The surface this antibody covers has two parts: a helical face that mixes charged and nonpolar side chains, and a stretch of helix and loop near the target's C-terminus. The target is the clamp loader small subunit from Thermoplasma, possibly a single domain of it.

Target sequence: MRCMGRSTPSTRQALDMIISGMEEMKKVMRTGDAEILEELVRLGKQHAAEISYAGIDVQLGFLLAMILEVAKRTSMPGDRTG

The binder is an Fv with a heavy chain (HC) and a light chain (LC).

Starting design: VH: QVQLQESGPGLVKPSETLSLTCTVSGFPVSAYPMHWVRQAPGKGLEWLGYIAANGKTKYNTPFTSRLTISVDTSKNQFSLKLSSVTAADTAVYYCARSIDGYFDHWGQGTLVTVSS VL: EIVLTQSPDFQSVTPKEKVTITCRASQSVRDYLHWYQQKPDQSPKLLIKHGSELASGIPSRFSGSGSGTDFTLTINSLEAEDAATYYCQQNYGSPPTFGQGTKLEIK

In silico complex, binder last:
């Protein structure tokens, strides 16, 4: 499913291929879940420069970016008093 | 295009229930913690409470007995009900979403006046 | 409850000058301190997050500094459109709280 051809794709190109596959996945999801996935994809794309800078596997970087953004949205006021 | 828009009656009688709805677009309401904040005329900002992405609610202490926040994911809306209102509840009411504890987008606000 | 005290309450300032607004927390909030601008008859707008990070779309003349209990919002060259009330907000403790506001007017 990776788009690694005869040349190494850029981070952006690799992300576009991953996202294209996710569009196919949405076709078989519940509408509510597909909407959430669409938001996560949008959020993860904001980290493309960080993924490129780090030079890590793009799939791993994209998943980590999405997890980070979810964590920011599950934090509650006052949860940081530790 | 993240947008939040408050709606509801601008005038509420004392002792009745203030009811507001926030309609959001550009994001799923269930993906973000959603908050209500109010501002009495000429005064500062007062946090009322939130509903988290997982449906859990938390209310500021003075409001725990009167405030209900709920969400309708099918309409991409969340709402506020504040019971037993008095003139002290007259304020502009804002809905807002948060990321990491800061409020990155706010609605335009709606003035609610509590008067006979 | 963490109290945020802003200084000054009100300031009248000449265009092009540097403006400094402070926010002092009653206990450490680390870097969980954020700044908002509220123009007359408008909703608040996020300016600075985490003490010093400029929010998207905010002009570079705005900056923030500080951590712990003492925070500063700076406008390096005041413009007429900056006339507004400024609020700090913390989310380190529950409930999240706002400062009382600093009203900025143009001379």
């Amino acid at each position: 499913m990776r788009c690694m051809g005869r040349s190494t794709p850029s981070t952006r190109q690799a992300l576009d291929m991953i996202i294209s596959g996710m569009e196919e996945m949405k076709k078989v999801m519940r509408t509510g879940d597909a909407e959430i996935l669409e938001e996560l994809v949008r959020l993860g794309k904001q980290h493309a420069a960080e993924i490129s800078y780090a030079g890590i596997d793009v799939q791993l970087g994209f998943l980590l970016a999405m997890i980070l953004e979810v964590a920011k949205r599950t934090s509650m006021p006052g949860d940081r008093t530790g | 295009q993240v947008q939040l828009q408050e709606s509801g009656p601008g005038l509420v009688k004392p002792s009745e229930t203030l009811s507001l709805t926030c309609t959001v677009s550009g994001f799923p309401v269930s993906a973000y913690p959603m908050h209500w904040v109010r501002q009495a005329p000429g005064k500062g900002l007062e946090w009322l409470g939130y509903i988290a992405a997982n449906g859990k609610t938390k209310y500021n202490t003075p409001f725990t007995s009167r405030l209900t926040i709920s969400v309708d994911t099918s309409k991409n809306q969340f709402s506020l009900k504040l019971s037993s209102v008095t003139a002290a509840d007259t304020a502009v009411y804002y809905c807002a979403r948060s990321i990491d504890g800061y409020f990155d987008h706010w609605g335009q606000g709606t003035l609610v006046t509590v008067s006979s | 409850e963490i109290v945020l005290t802003q200084s000054p309450d009100f300031q009248s300032v000449t265009p092009k000058e540097k403006v400094t607004i402070t926010c002092r927390a009653s206990q450490s909030v680390r870097d969980y301190l954020h700044w908002y601008q509220q123009k007359p008859d408008q909703s608040p707008k996020l300016l600075i997050k985490h003490g010093s990070e400029l929010a998207s779309g905010i002009p570079s003349r705005f900056s923030g500094s500080g951590s712990g209990t003492d925070f500063t919002l700076t406008i390096n060259s005041l413009e007429a459109e900056d006339a507004a009330t400024y609020y700090c907000q913390q989310n380190y403790g529950s409930p999240p709280t706002f400062g009382q506001g600093t009203k900025l007017e143009i001379k």

Numbering is sequential along each chain, and residues without an HC or LC label belong to the target. Structures and outcomes alike are computed rather than measured, with each substitution judged by how its modelled interface scores. The starting design is our first lead.

Problem: What happens when CDR-L1 takes both LC R30Y and LC Y32N?

Solution: Predicted affinity is about the same, so the current lead stays. LC R30 has no steady partner, and the tyrosine replacing it only grazes G82. LC Y32 rests against R80, which the smaller asparagine hardly reaches. Elsewhere, HC H35 gains contact with P77, perhaps offsetting that loss.

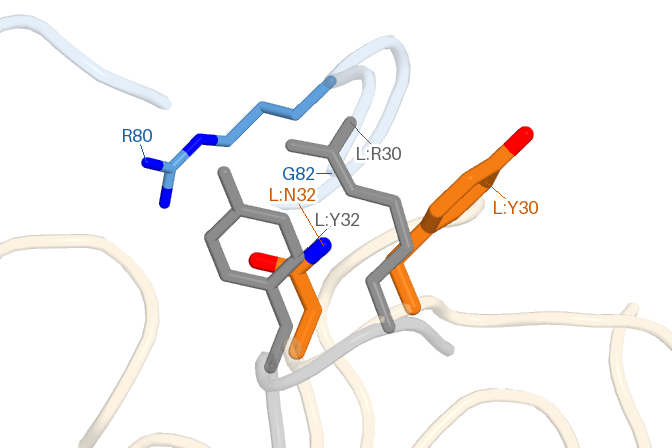
LC Y32N and LC R30Y near R80 and G82, with old side chains gray, new ones orange and target residues blue. In every panel, a dashed line is a polar contact in that particular model; the text counts only contacts that most of the models share.

Problem: How does the complex respond to HC Y50H in CDR-H2 together with LC Y92T in CDR-L3?

Solution: The variant is level by the score and is set aside. The histidine keeps the tyrosine's contact with M76 but lets go of P77, while LC position 92 trades R80 for T81.

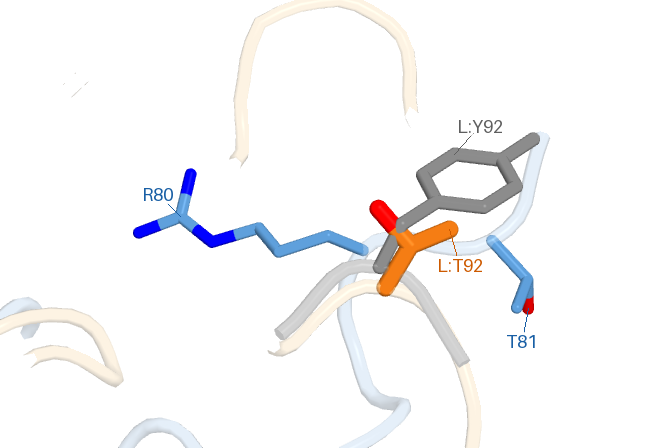
LC Y92T beside R80 and T81.

Problem: HC D100Q removes a negative charge from CDR-H3. Does that matter?

Solution: Predicted affinity hardly moves, and the aspartate stays. Glutamine gives up the salt bridge to R80 but preserves the packing and backbone hydrogen bond with K72. The salt bridge therefore seems dispensable in this design.

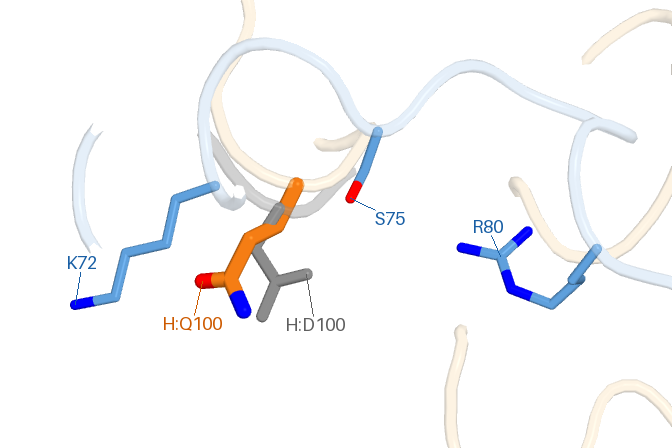
HC D100Q with K72, S75 and R80.

Problem: What does LC N91T, a small branched side chain in CDR-L3, do?

Solution: It is predicted to stabilize the complex, and this variant becomes the current lead. The asparagine makes a backbone hydrogen bond with G78, whereas threonine lies against M76. HC P33 and HC A52 now meet S75, and HC Y50 hydrogen bonds to the M76 backbone. A closer fit around this loop plausibly outweighs the loss of HC Y32's hydrogen bonds to R42 and R73.

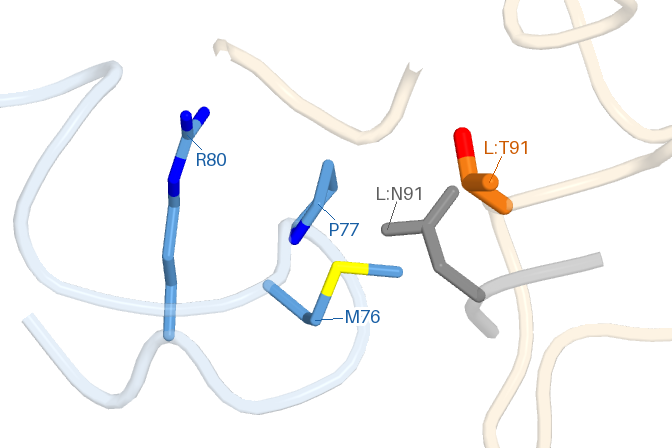
LC N91T with M76, P77 and R80.

Problem: Next door, LC Y92H exchanges one ring for another. What follows?

Solution: The two designs tie by the score, so the current lead is unchanged. Either ring only brushes P77 and G78, leaving the contacts much as they were.

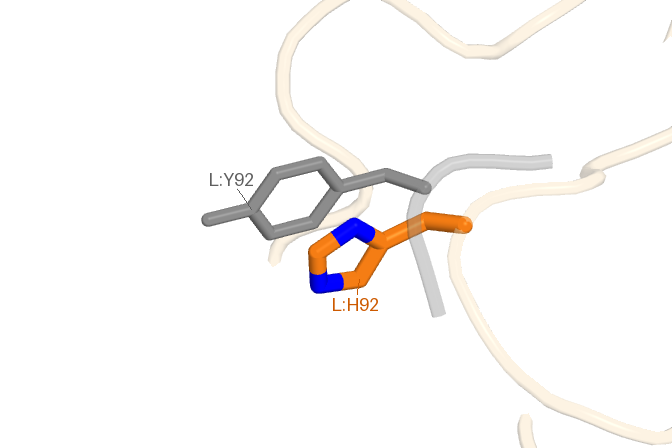
LC Y92H, with no target residue near enough to draw.

Problem: Suppose two alanines grow, through HC A31V in CDR-H1 and HC A53I in CDR-H2. Which way does the prediction go?

Solution: Predicted affinity is higher, and both substitutions enter the current lead. HC A31 merely skims R73, but valine sits against I36 and E39 on the helix. HC position 53 packs against T74 before and after. Valine is a natural partner for the nonpolar I36, yet the pose also shifts, and neither substitution can be credited alone.

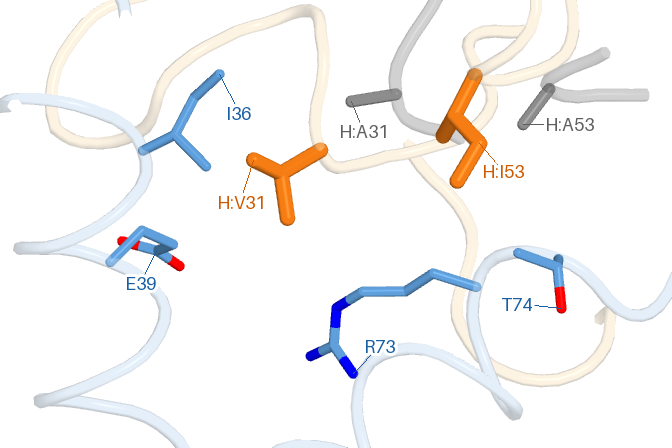
HC A53I and HC A31V with I36, E39, R73 and T74.

Problem: What comes of enlarging two CDR-H1 neighbors, with HC S30F and HC V31I?

Solution: The pair is inferior by the score and is dropped. Phenylalanine leans on I36, which serine scarcely reaches, and isoleucine keeps valine's contacts with I36 and E39. Elsewhere, LC Y92 loses T81. These contacts do not readily explain the decline, though the loop may have limited room for bulk.

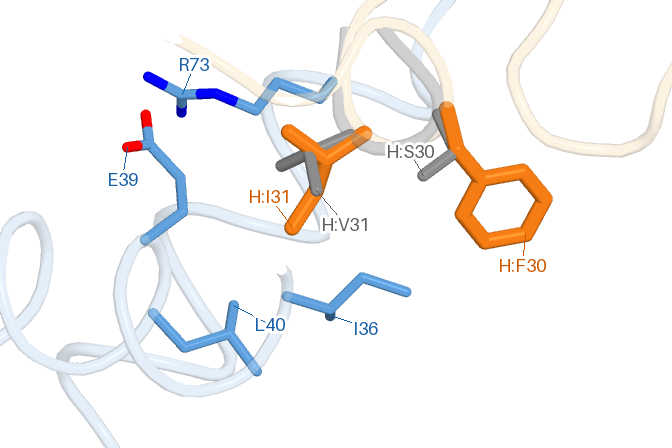
HC V31I and HC S30F with I36, E39, L40 and R73.

Problem: How does a flexible amide fare in CDR-L3, as LC Y92Q?

Solution: This variant is superior by the score and becomes the current lead. In the shifted pose, tyrosine contacts R80 and T81 and shares a backbone hydrogen bond with G78, while glutamine only grazes P77 and G78. The gains lie elsewhere: HC P33 and HC Y50 meet S75, and HC H35 meets M76. Since histidine made no difference here earlier, any benefit may depend on glutamine, or on this pose, letting the target loop settle against the heavy chain.

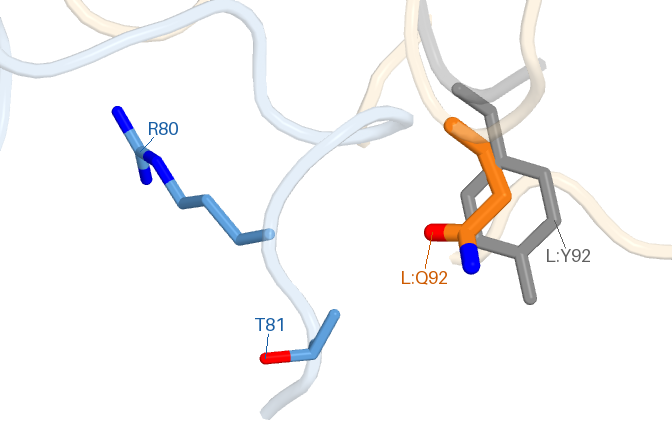
LC Y92Q beside R80 and T81.

Problem: What if HC P33N in CDR-H1 is combined with LC T91L in CDR-L3?

Solution: Together they are predicted to destabilize the complex greatly, and neither is kept. Proline's packing against R73 and S75 gives way to a hydrogen bond with the R73 backbone. Leucine retains M76 but loses P77, and HC Y50 loses contacts with S75, D79 and the M76 backbone. The fit around the loop appears disturbed, though either substitution could be responsible.

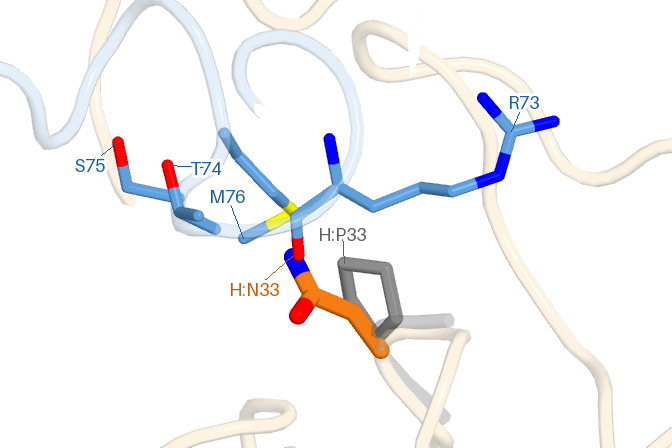
HC P33N with R73, T74, S75 and M76.

Problem: HC Y32R brings a positive charge into CDR-H1. How is it received?

Solution: Predicted affinity is far lower, so tyrosine stays. It hydrogen bonds to E39 and R42 while packing against E39 and R73. Arginine keeps only R73, placing like charges close together. Repulsion and the lost link to the helix probably both contribute.

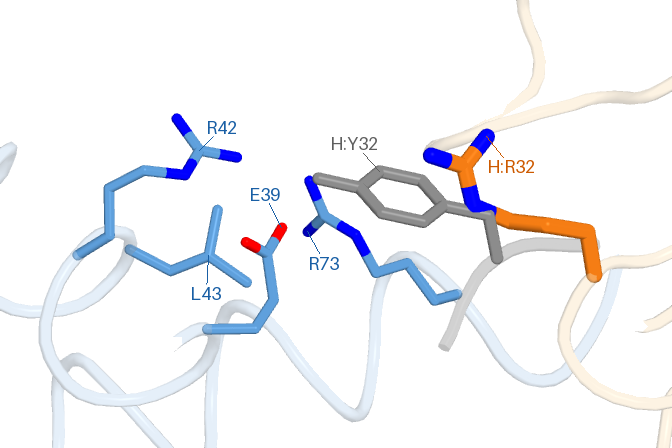
HC Y32R among E39, R42, L43 and R73.

Problem: Earlier in the same loop, what is the effect of HC P28T?

Solution: The variant is far inferior by the score and is discarded. Proline rests on E39, whereas threonine only brushes E35. Because proline restricts the backbone, it may also hold CDR-H1 in a shape suited to the helix.

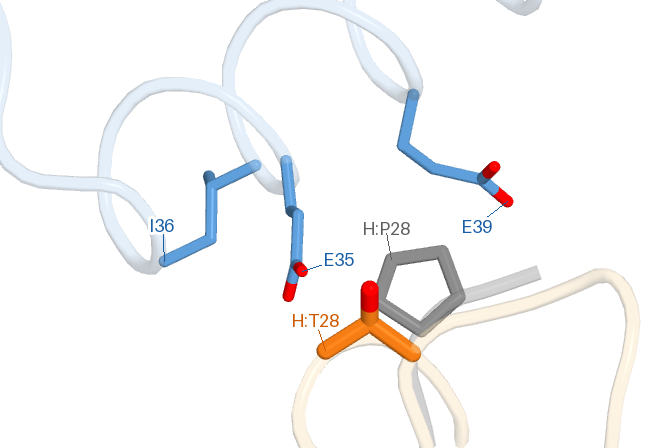
HC P28T with E35, I36 and E39.

Problem: What do two tryptophans do, HC Y32W in CDR-H1 and HC D100W in CDR-H3?

Solution: They are predicted to destabilize the complex severely, and the current lead stands. The original residues engage E39, R42, K72, R73 and R80 between them. The variant cannot be placed reliably on the target, so its contacts are unknown and crowding is only a guess.

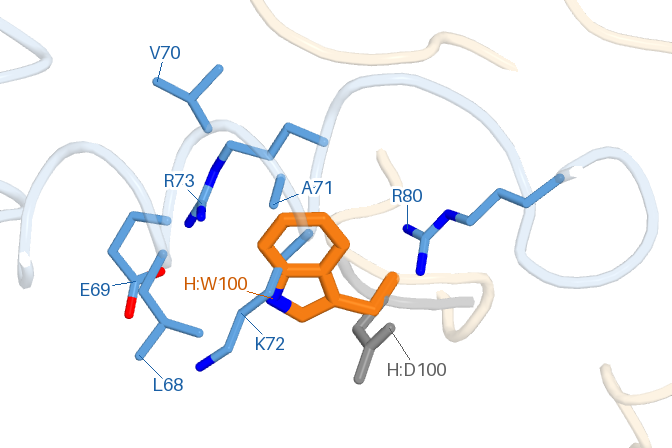
HC D100W laid onto the earlier design's pose, with target residues including K72, R73 and R80.

Problem: And what about HC I99W alone, in CDR-H3?

Solution: Predicted affinity is much lower, and isoleucine is retained. It lies against K72 and R73, whose long carbon stems suit an aliphatic partner. Tryptophan may be too large for that space, but no trustworthy pose emerges to confirm it.

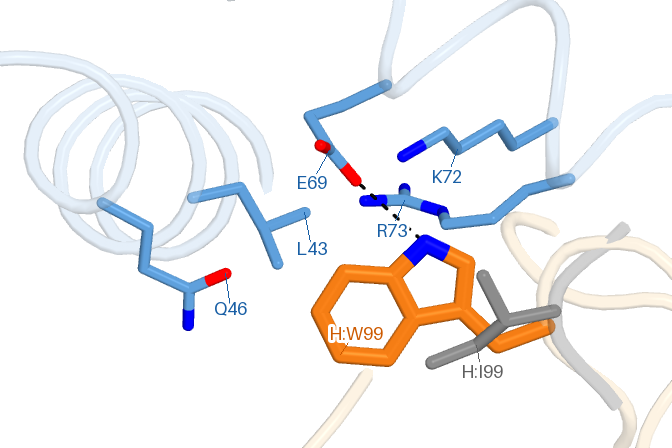
HC I99W with L43, Q46, E69, K72 and R73.

Problem: How does CDR-H1 respond to an acid, HC S30D?

Solution: By the score it is far inferior, so serine remains. Both residues make only glancing contact with I36, and HC P28 gains E35, so the contacts leave the drop unexplained. One possibility is that aspartate is unwelcome near the acidic E35 and E39.

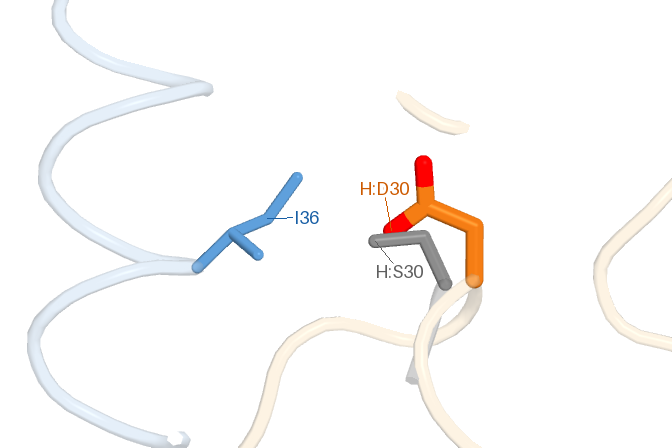
HC S30D beside I36.

Problem: What happens when LC G93H adds a side chain to CDR-L3?

Solution: Predicted stability is essentially unchanged, and glycine is kept. Either residue just skims G78, and the loss of LC S94's contact with G78 has no evident cost.

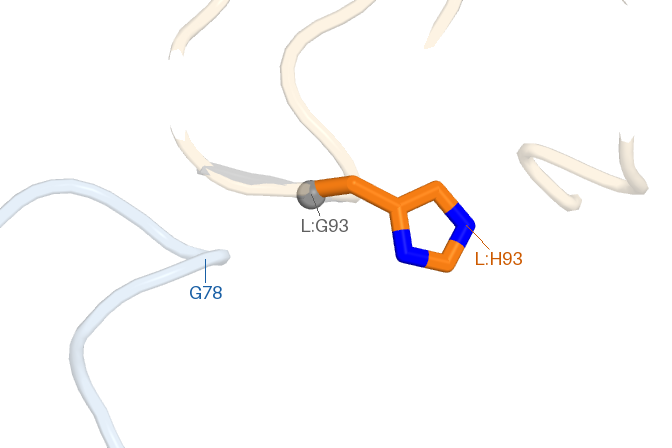
LC G93H beside G78.

The best design overall carries HC A31V, HC A53I, LC N91T and LC Y92Q. Its predicted affinity is far higher than the starting design's, and its interface is modelled with confidence.

Final design: VH: QVQLQESGPGLVKPSETLSLTCTVSGFPVSVYPMHWVRQAPGKGLEWLGYIAINGKTKYNTPFTSRLTISVDTSKNQFSLKLSSVTAADTAVYYCARSIDGYFDHWGQGTLVTVSS VL: EIVLTQSPDFQSVTPKEKVTITCRASQSVRDYLHWYQQKPDQSPKLLIKHGSELASGIPSRFSGSGSGTDFTLTINSLEAEDAATYYCQQTQGSPPTFGQGTKLEIK

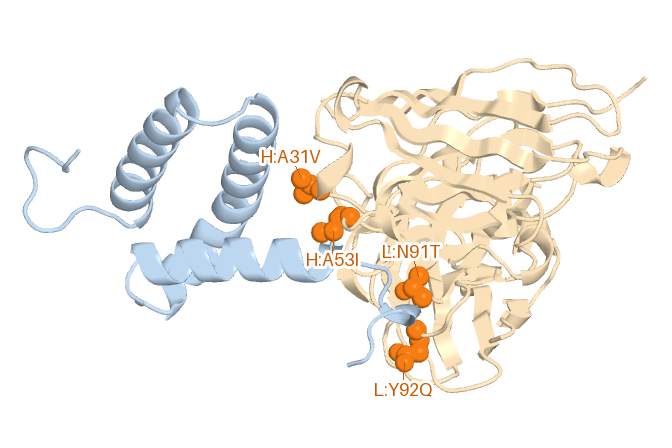
The final complex, with the target pale blue, the binder pale orange and side chains that differ from the start as orange spheres.

What, then, does this target want? On the helix, the predictions favor proline at HC 28 against E39, a modest nonpolar residue at HC 31 against I36, and tyrosine at HC 32 bonding to E39 and R42. Along K72 to S75, they favor the compact nonpolar packing of HC P33, HC I53 and HC I99, although HC positions 31, 33 and 53 are tested only in pairs.

M76 is surrounded by HC H35, HC Y50, HC F103, LC P96 and LC T91, where threonine is preferred to asparagine. D79 pairs with HC K58 and hydrogen bonds to HC Y50 and LC S94. Glutamine is favored over tyrosine at LC 92, and individual contacts with R80 appear negotiable. The predictions argue against a positive charge at HC 32, an acid at HC 30, tryptophan at HC 99, and extra bulk at HC 30 and 31 together or at HC 32 and 100 together.